The target is an HTH hxlR-type domain-containing protein from Actinomycetes.

Target sequence: MPAVLEGPLADLSAWKTDHCSLVKALELVGTRSTLLILREAYYGTTRFSGFARRIGITETVVARQLRQLTEAGLLARRPYRDEGGRTRDEYVLTDMGRDLLPVVIGLMQWADKHLQGRQPPLQYVEHGTGDPVTVELRTGDGRKVELDDLGIRLNPDWRRPRPQTGEH

Starting minibinder sequence: SILDELKKKFRLEKEADDDGEDDITIYFAYDKDGKEYVVFVDVDDPNKLRAQEKRYKKVMKILSE

The two are predicted to dock like this:
Amino acid sequence: MPAVLEGPLADLSAWKTDHCSLVKALELVGTRSTLLILREAYYGTTRFSGFARRIGITETVVARQLRQLTEAGLLARRPYRDEGGRTRDEYVLTDMGRDLLPVVIGLMQWADKHLQGRQPPLQYVEHGTGDPVTVELRTGDGRKVELDDLGIRLNPDWRRPRPQTGEH
Amino acid sequence: SILDELKKKFRLEKEADDDGEDDITIYFAYDKDGKEYVVFVDVDDPNKLRAQEKRYKKVMKILSE
Repeated sequence: MPAVLEGPLADLSAWKTDHCSLVKALELVGTRSTLLILREAYYGTTRFSGFARRIGITETVVARQLRQLTEAGLLARRPYRDEGGRTRDEYVLTDMGRDLLPVVIGLMQWADKHLQGRQPPLQYVEHGTGDPVTVELRTGDGRKVELDDLGIRLNPDWRRPRPQTGEH
Repeated sequence: SILDELKKKFRLEKEADDDGEDDITIYFAYDKDGKEYVVFVDVDDPNKLRAQEKRYKKVMKILSE
């Protein structure tokens, strides 16, 4: 059973997905290299050379993606001075970048279940206890929501942006 | 220096300093048409770019013009 399209959304022929939040997200993080860089950042990698060494993509692509993630606000470039007085730069997660962790872990959990053969290569657990971590849809009071219990409705407060014909 | 030569042909934007196996500075370089290149300049050898086959050859060709 699919999601419940409520109210005016029930007639799929009557609307299109304008200003789709998924499309906006994919414009920032919708590439293989971008997601691999975010994964490495969650592992604690902060320096360009670390990203390049761990991911196995070209240094040019790593540099471009790090700049793009910084411009988008998912990473922040932080300068520091080493013991020899040389300036170095780190790329550190922002709160915006940290907020994507459930998305990345959810994708990896899905791939573990459906795309890994007998055993996935990694497990994600609460540190200290070893309790498995899972990503699930839940209501504010903690009830798990399955696809056929998911309601999708128009936000009554949203206003469709007007087209712009000149920029000032 | 190679950085001085790059400035003659490109608009440079410094991206980062890095200390992996070699100390490098990363620049974004834009040619007269706005095409973007990424160049890696060795911190300790002012005449050395880190080679990347396709992009290095294109940048060096522009510099030779």

All structures and binding effects described here are model predictions, and none is an experimental observation.

The first mutant, p.Val38Gln, is inferior by the score to the starting design, which remains the template, meaning the best design so far. Val38, in the binder's third strand, rests against Thr60 and Arg64 on a target helix. Glutamine keeps only the Thr60 contact, and the backbone hydrogen bond from binder Glu36 to target Arg64 also disappears. A compact, branched, nonpolar side chain probably fills this space better than a flexible amide.

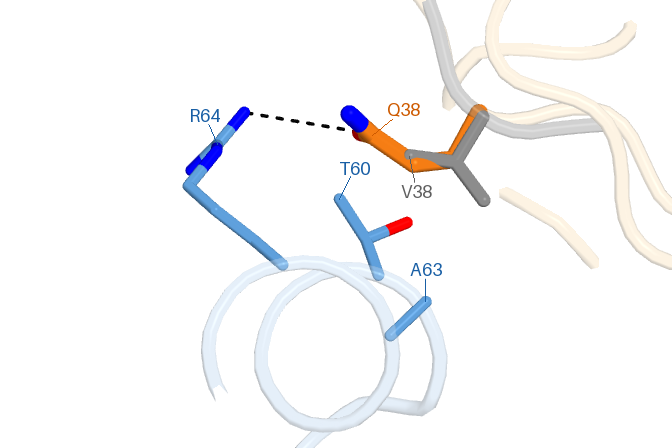
The p.Val38Gln site with target Thr60, Ala63 and Arg64, showing the old side chain in gray, the new one in orange and target residues in blue. The close-ups each come from a single predicted structure, whose polar contacts are dashed; the text counts only contacts that most of the models share.

The combination p.Glu15Asp/p.Phe40Asn/p.Arg55Lys is predicted to be severely damaging and is discarded. In the template, Glu15 of the first strand forms salt bridges with target Arg67 and Arg77 and a hydrogen bond with Tyr91. Binder Phe40 lies against target Phe48 and Glu59, while binder Arg55 is near the similarly charged target Arg64. The mutant cannot be placed reliably on the target. Aspartate's shorter reach and the loss of an aromatic ring are both plausible causes, but their effects cannot be separated.

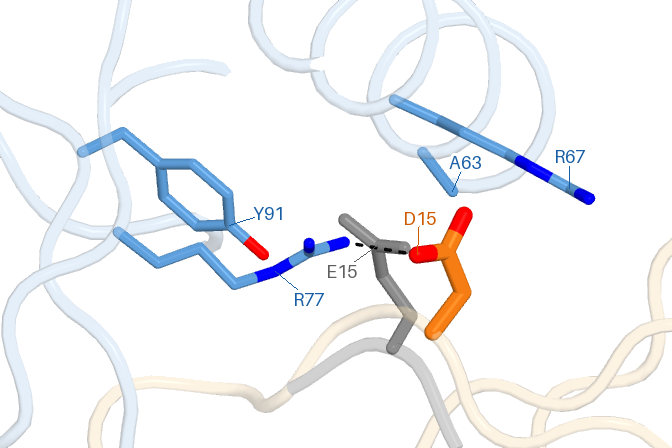
The p.Glu15Asp replacement with target Ala63, Arg67, Arg77 and Tyr91.

With p.Phe28Tyr/p.Glu36Leu/p.Val43Thr, the binder is far less likely to bind, by the model, and the template stands. Phe28, in the second strand, normally covers target Ala63, Arg64 and Arg67. Binder Glu36 pairs with the charge of target Arg64, and the loop residue Val43 only grazes target Arg86. No dependable complex emerges for the mutant. Leucine cannot make the salt bridge, and tyrosine may push a hydroxyl into a snug site, though neither can be blamed individually.

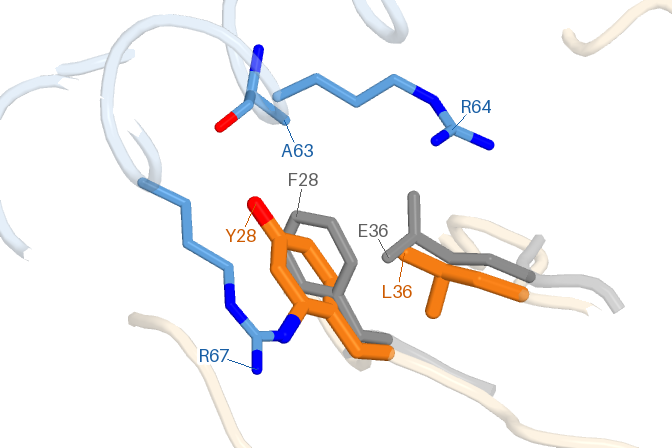
The p.Phe28Tyr/p.Glu36Leu replacements with target Ala63, Arg64 and Arg67.

The replacement p.Asp17Asn is predicted to be tolerated, with no clear gain, and is not retained. This first-strand residue hydrogen-bonds through its backbone to Asp89 in a target strand. Asparagine preserves that pairing and removes a negative charge from beside the target carboxylate. The relief brings no evident benefit, suggesting that the main chain matters more here than the charge.

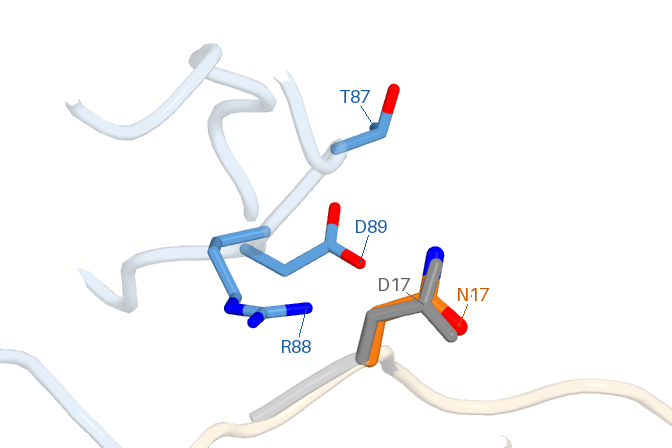
The p.Asp17Asn replacement with target Thr87, Arg88 and Asp89.

By the score, p.Asp23Gly is about level with the template, which is kept. Asp23 reaches from a binder loop to form salt bridges with target Arg86 and Arg88, whereas glycine makes no lasting contact. These ion pairs may be worth little because water competes effectively for charges on a flexible loop.

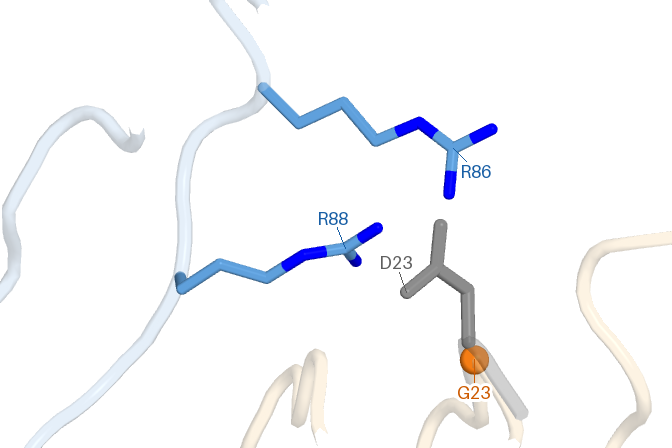
The p.Asp23Gly replacement with target Arg86 and Arg88.

For p.Arg50Leu, the predicted effect is neutral, and the template is unchanged. Arg50, in the binder's fourth strand, forms a salt bridge with target Glu59. Leucine loses it and finds no steady partner, so this charge pair appears dispensable on its own.

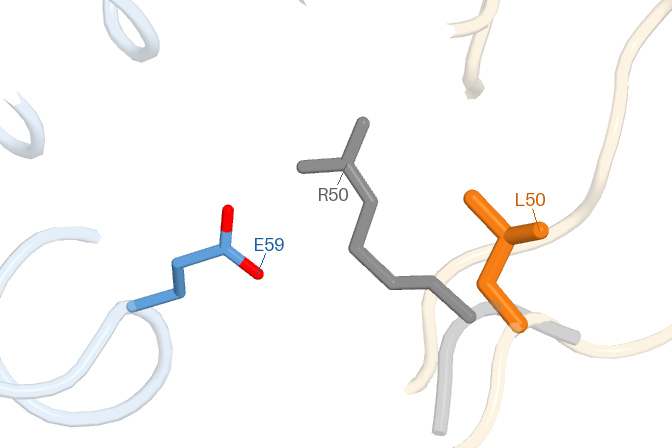
The p.Arg50Leu replacement with target Glu59.

The mutant p.Lys14Arg is about as likely to bind as the template, by the model, and is set aside. Lys14 of the first strand only brushes target Arg67, while arginine forms a salt bridge with target Asp89. The cost of desolvating and ordering a long side chain may cancel the new attraction.

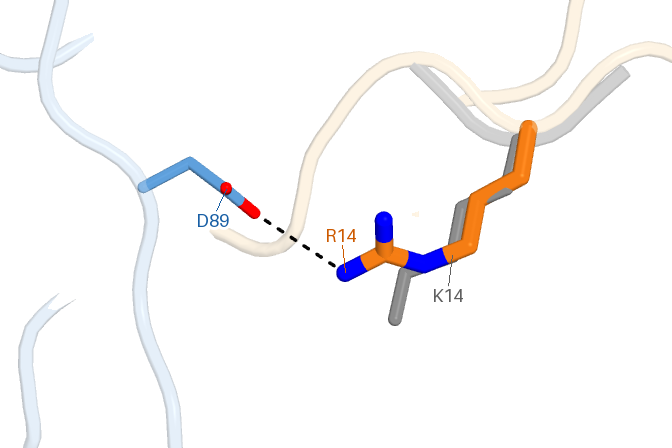
The p.Lys14Arg replacement with target Asp89.

The combination p.Phe28Asp/p.Val38Phe/p.Phe40Tyr is far inferior by the score and is dropped. The original residues form a nonpolar patch on the binder's sheet, meeting target Phe48 and the helix that runs from Glu59 to Arg67. The mutant puts a charge, extra bulk and a hydroxyl into this patch, and its position on the target becomes uncertain. Disrupted packing is a reasonable inference, although the share of each replacement is unknown.

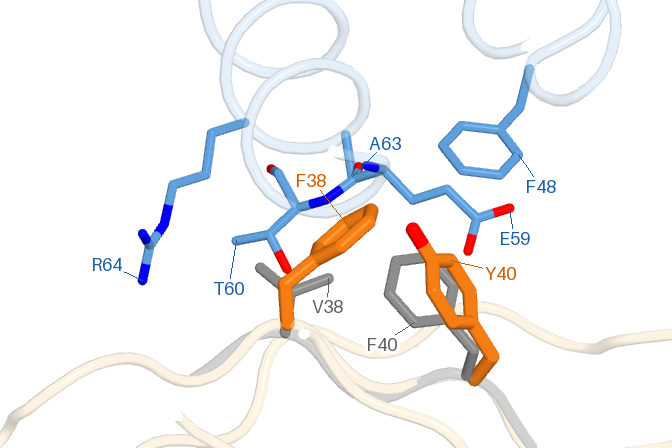
The p.Val38Phe/p.Phe40Tyr replacements, laid onto the template's pose, with target Phe48, Glu59, Thr60, Ala63 and Arg64.

The replacement p.Val43Trp is predicted to be advantageous, and this mutant becomes the template. Valine at this binder loop position scarcely reaches target Arg86, but tryptophan packs against it. A broad indole ring is a good partner for an arginine side chain, which may explain why the design gains even as binder Ile24 loses contact with target Phe48.

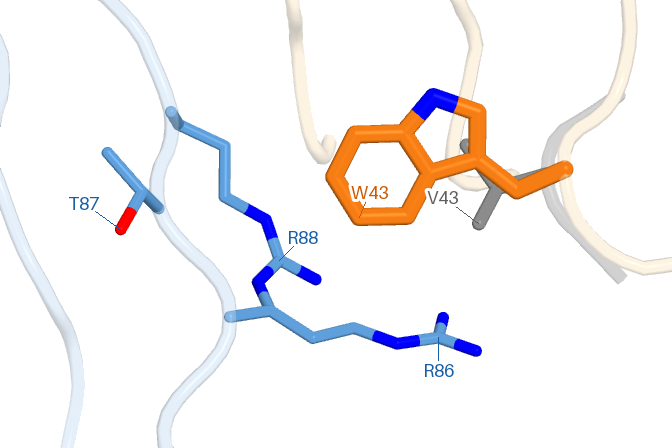
The p.Val43Trp replacement with target Arg86, Thr87 and Arg88.

Introducing p.Ala16Ile/p.Asp18Leu/p.Asp44Tyr makes the binder much less likely to bind, by the model, so the Trp43 template is kept. Binder Ala16 fits against target Asp89 and Tyr91. Binder Asp18 hydrogen-bonds to the backbone of target Phe48 and Ser49 and to the serine side chain, while binder Asp44 pairs with target Arg86. The mutant yields no trustworthy binding geometry. Leucine cannot reproduce the aspartate's hydrogen bonds, but crowding at position 16 or the lost charge at 44 could also contribute.

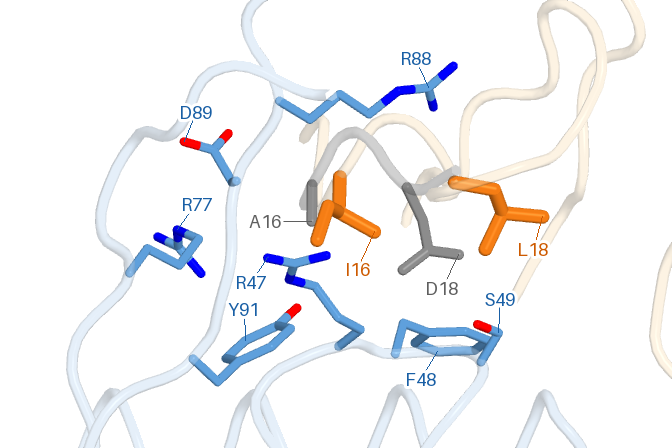
The p.Ala16Ile/p.Asp18Leu replacements with target Arg47, Phe48, Ser49, Asp89 and Tyr91.

By the score, p.Asp19Pro is inferior, and it is not adopted. Asp19, in the loop after the binder's first strand, forms salt bridges with target Arg47 and Arg88, although it also lies near the negative Asp82. Proline retains only packing against Arg88. In this template, the lost attraction seems to outweigh the relieved repulsion.

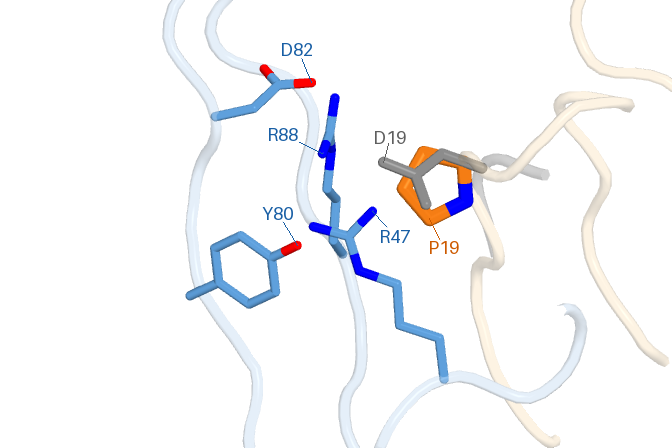
The p.Asp19Pro replacement with target Arg47, Tyr80, Asp82 and Arg88.

The mutant p.Val38Ala is predicted to be damaging and leaves the template in place. Alanine still touches target Thr60 but falls short of Arg64. Glutamine lost the same contact, so both results suggest that binder position 38 needs a shape that spans the two helix residues.

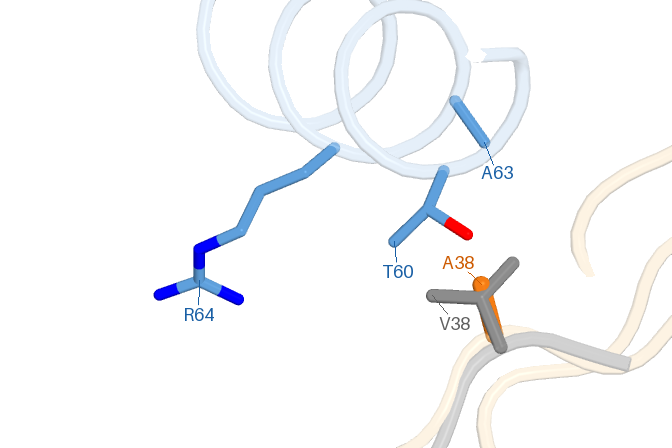
The p.Val38Ala replacement with target Thr60, Ala63 and Arg64.

With p.Gln52Asp, the design is superior by the score, and the replacement joins Trp43 in a new template. Binder Gln52, a loop residue, hydrogen-bonds to target Glu59 and Thr60 in the starting design but makes only glancing contact with Thr60 in the Trp43 background. Aspartate restores a hydrogen bond to that threonine. Its short carboxylate side chain may be a better-positioned acceptor than the longer amide.

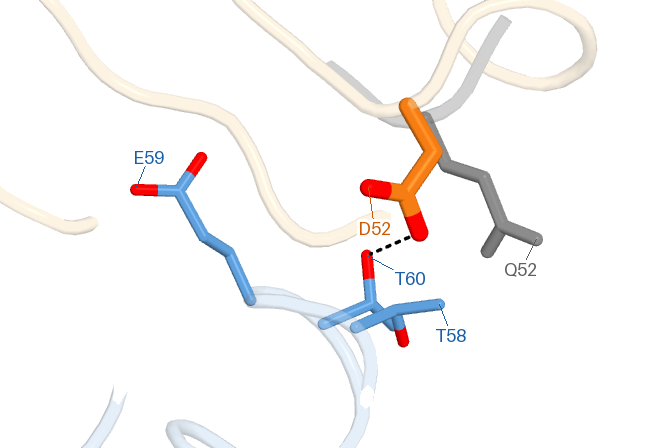
The p.Gln52Asp replacement with target Thr58, Glu59 and Thr60.

On this template, p.Asp19Pro leaves the binder less likely to bind, by the model, and is not carried forward. Proline gives up the salt bridge to target Arg47, making a backbone hydrogen bond to it instead and lying against Thr87 and Arg88. Binder Ile24 regains target Phe48. Binder Asp18 picks up a salt bridge to Arg47 but loses its hydrogen bond to the Phe48 backbone. The new contacts apparently do not repay the lost ones.

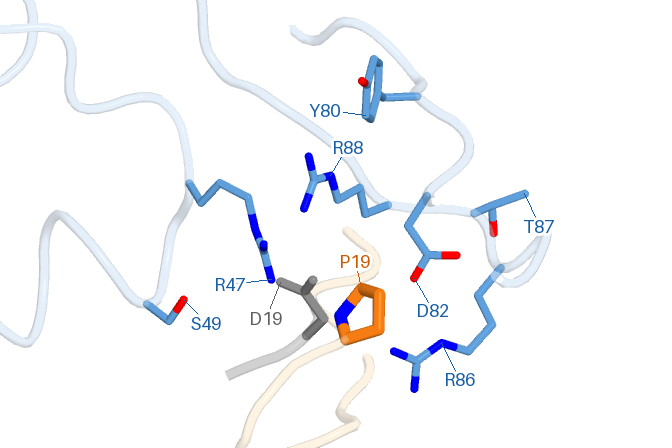
The p.Asp19Pro replacement with target Arg47, Ser49, Tyr80, Asp82, Arg86, Thr87 and Arg88.

The combination p.Asp19Pro/p.Trp43Val/p.Arg55Ser is predicted to be advantageous and becomes the template, with Asp52 retained. Pro19 rests on target Arg88, no longer pairing with Arg47 or facing a like charge at Asp82. The restored Val43 only skims target Arg86 and Arg88, and binder Ile24 returns to target Phe48. Position 55, in the binder's second helix, has no steady target contact before or after.

These contacts do not readily explain the gain. Proline alone is unfavorable on the same template, so its accompanying replacements matter. It may suit a loop arrangement available with valine at 43, or removing Arg55 may help near an arginine-rich surface, but neither effect is isolated.

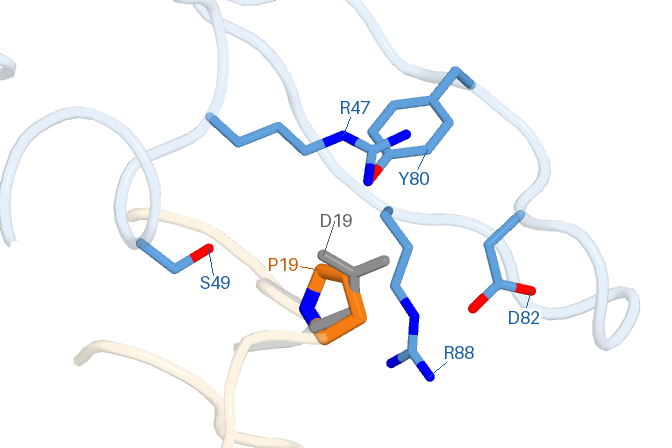
The p.Asp19Pro replacement within the combined mutant, with target Arg47, Ser49, Tyr80, Asp82 and Arg88.

The replacement p.Asp18Trp is far inferior by the score and is rejected. Tryptophan lies against target Arg47, Phe48 and Tyr91 and makes a backbone hydrogen bond to Arg88, while binder Pro19 gains contact with target Tyr80. However, the aspartate's hydrogen bonds to Phe48 and Ser49 vanish, binder Ala16 leaves target Tyr91, and binder Ile24 leaves Phe48. In keeping with the earlier Leu18 combination, the site seems to need a small hydrogen-bond acceptor, for which added nonpolar surface is a poor substitute.

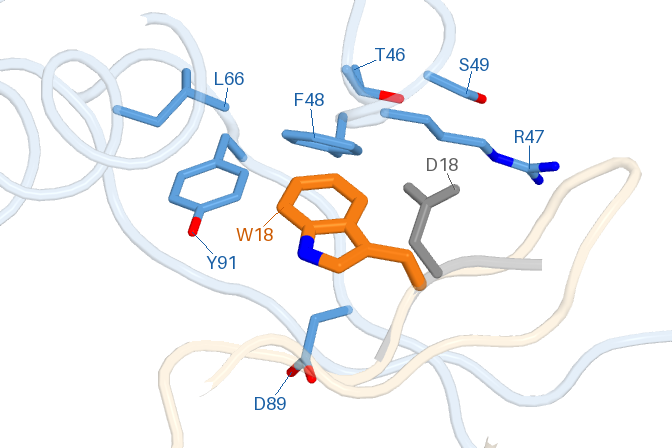
The p.Asp18Trp replacement with target Arg47, Phe48, Ser49 and Tyr91.

In the present background, p.Asp17Asn is predicted to be tolerated without clear benefit, so Asp17 stays. Asparagine exchanges packing on target Arg88 for a hydrogen bond to the Thr87 backbone and removes the like-charge approach to Asp89. The main-chain pairing with Asp89 persists, again appearing to be this position's chief contribution.

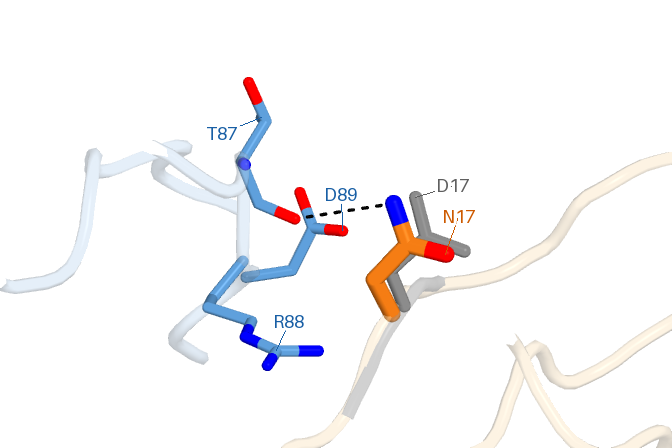
The p.Asp17Asn replacement with target Thr87, Arg88 and Asp89.

The mutant p.Asp4Glu/p.Lys35Asn/p.Arg50Lys is essentially equal to the template by the score and is not adopted. Binder positions 4, in the first helix, and 35, in the third strand, make no persistent target contact in either form. Lys50 only just reaches target Glu59, losing the salt bridge made by arginine. This agrees with the indifference to leucine at the same position.

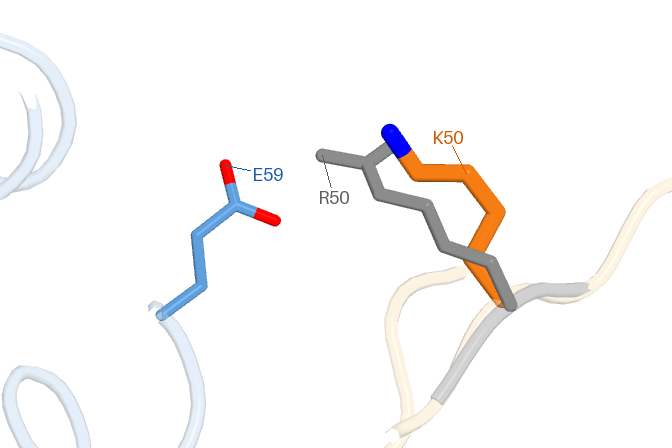
The p.Arg50Lys replacement with target Glu59.

The best design overall carries p.Asp19Pro/p.Gln52Asp/p.Arg55Ser, with position 43 back at its original valine. It is far superior to the starting design by the score, and its interface is predicted with confidence.

Final minibinder sequence: SILDELKKKFRLEKEADDPGEDDITIYFAYDKDGKEYVVFVDVDDPNKLRADEKSYKKVMKILSE

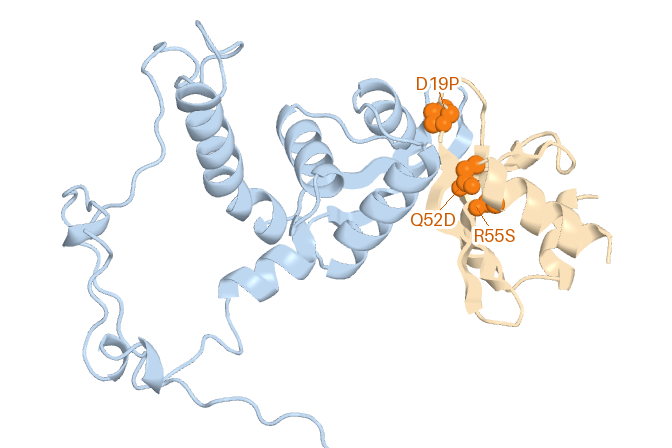
The final complex, with the target in pale blue, the binder in pale orange and side chains that differ from the start as orange spheres.

For this target, the predictions favor a binder whose first strand pairs through the backbone of position 17 with target Asp89, with either aspartate or asparagine serving there. Beside it, Asp18 supplies a small acceptor for the Phe48 and Ser49 backbone, and bulky nonpolar residues are best avoided. Binder Glu13, Glu15 and Glu36 meet the positive charges of target Arg67, Arg77 and Arg64, although their individual importance is untested.

The predictions also favor a closely fitted nonpolar face, with binder Ile24, Ile26 and Phe40 on target Phe48, and Phe28 and Val38 on the neighboring target helix. Valine is preferred at 38 over both a smaller and a longer polar residue, and combinations that alter the two phenylalanines fare very poorly. At the edge of this face, aspartate at 52 is the favored partner for target Thr60.

Salt bridges from binder positions 14, 23 and 50 make little predicted difference. Loop choices depend on their surroundings: tryptophan at 43 helps as a single replacement yet is absent from the best design, and proline at 19 is unfavorable alone in the Trp43 designs, so the predictions support it only in the company of Val43, Asp52 and Ser55.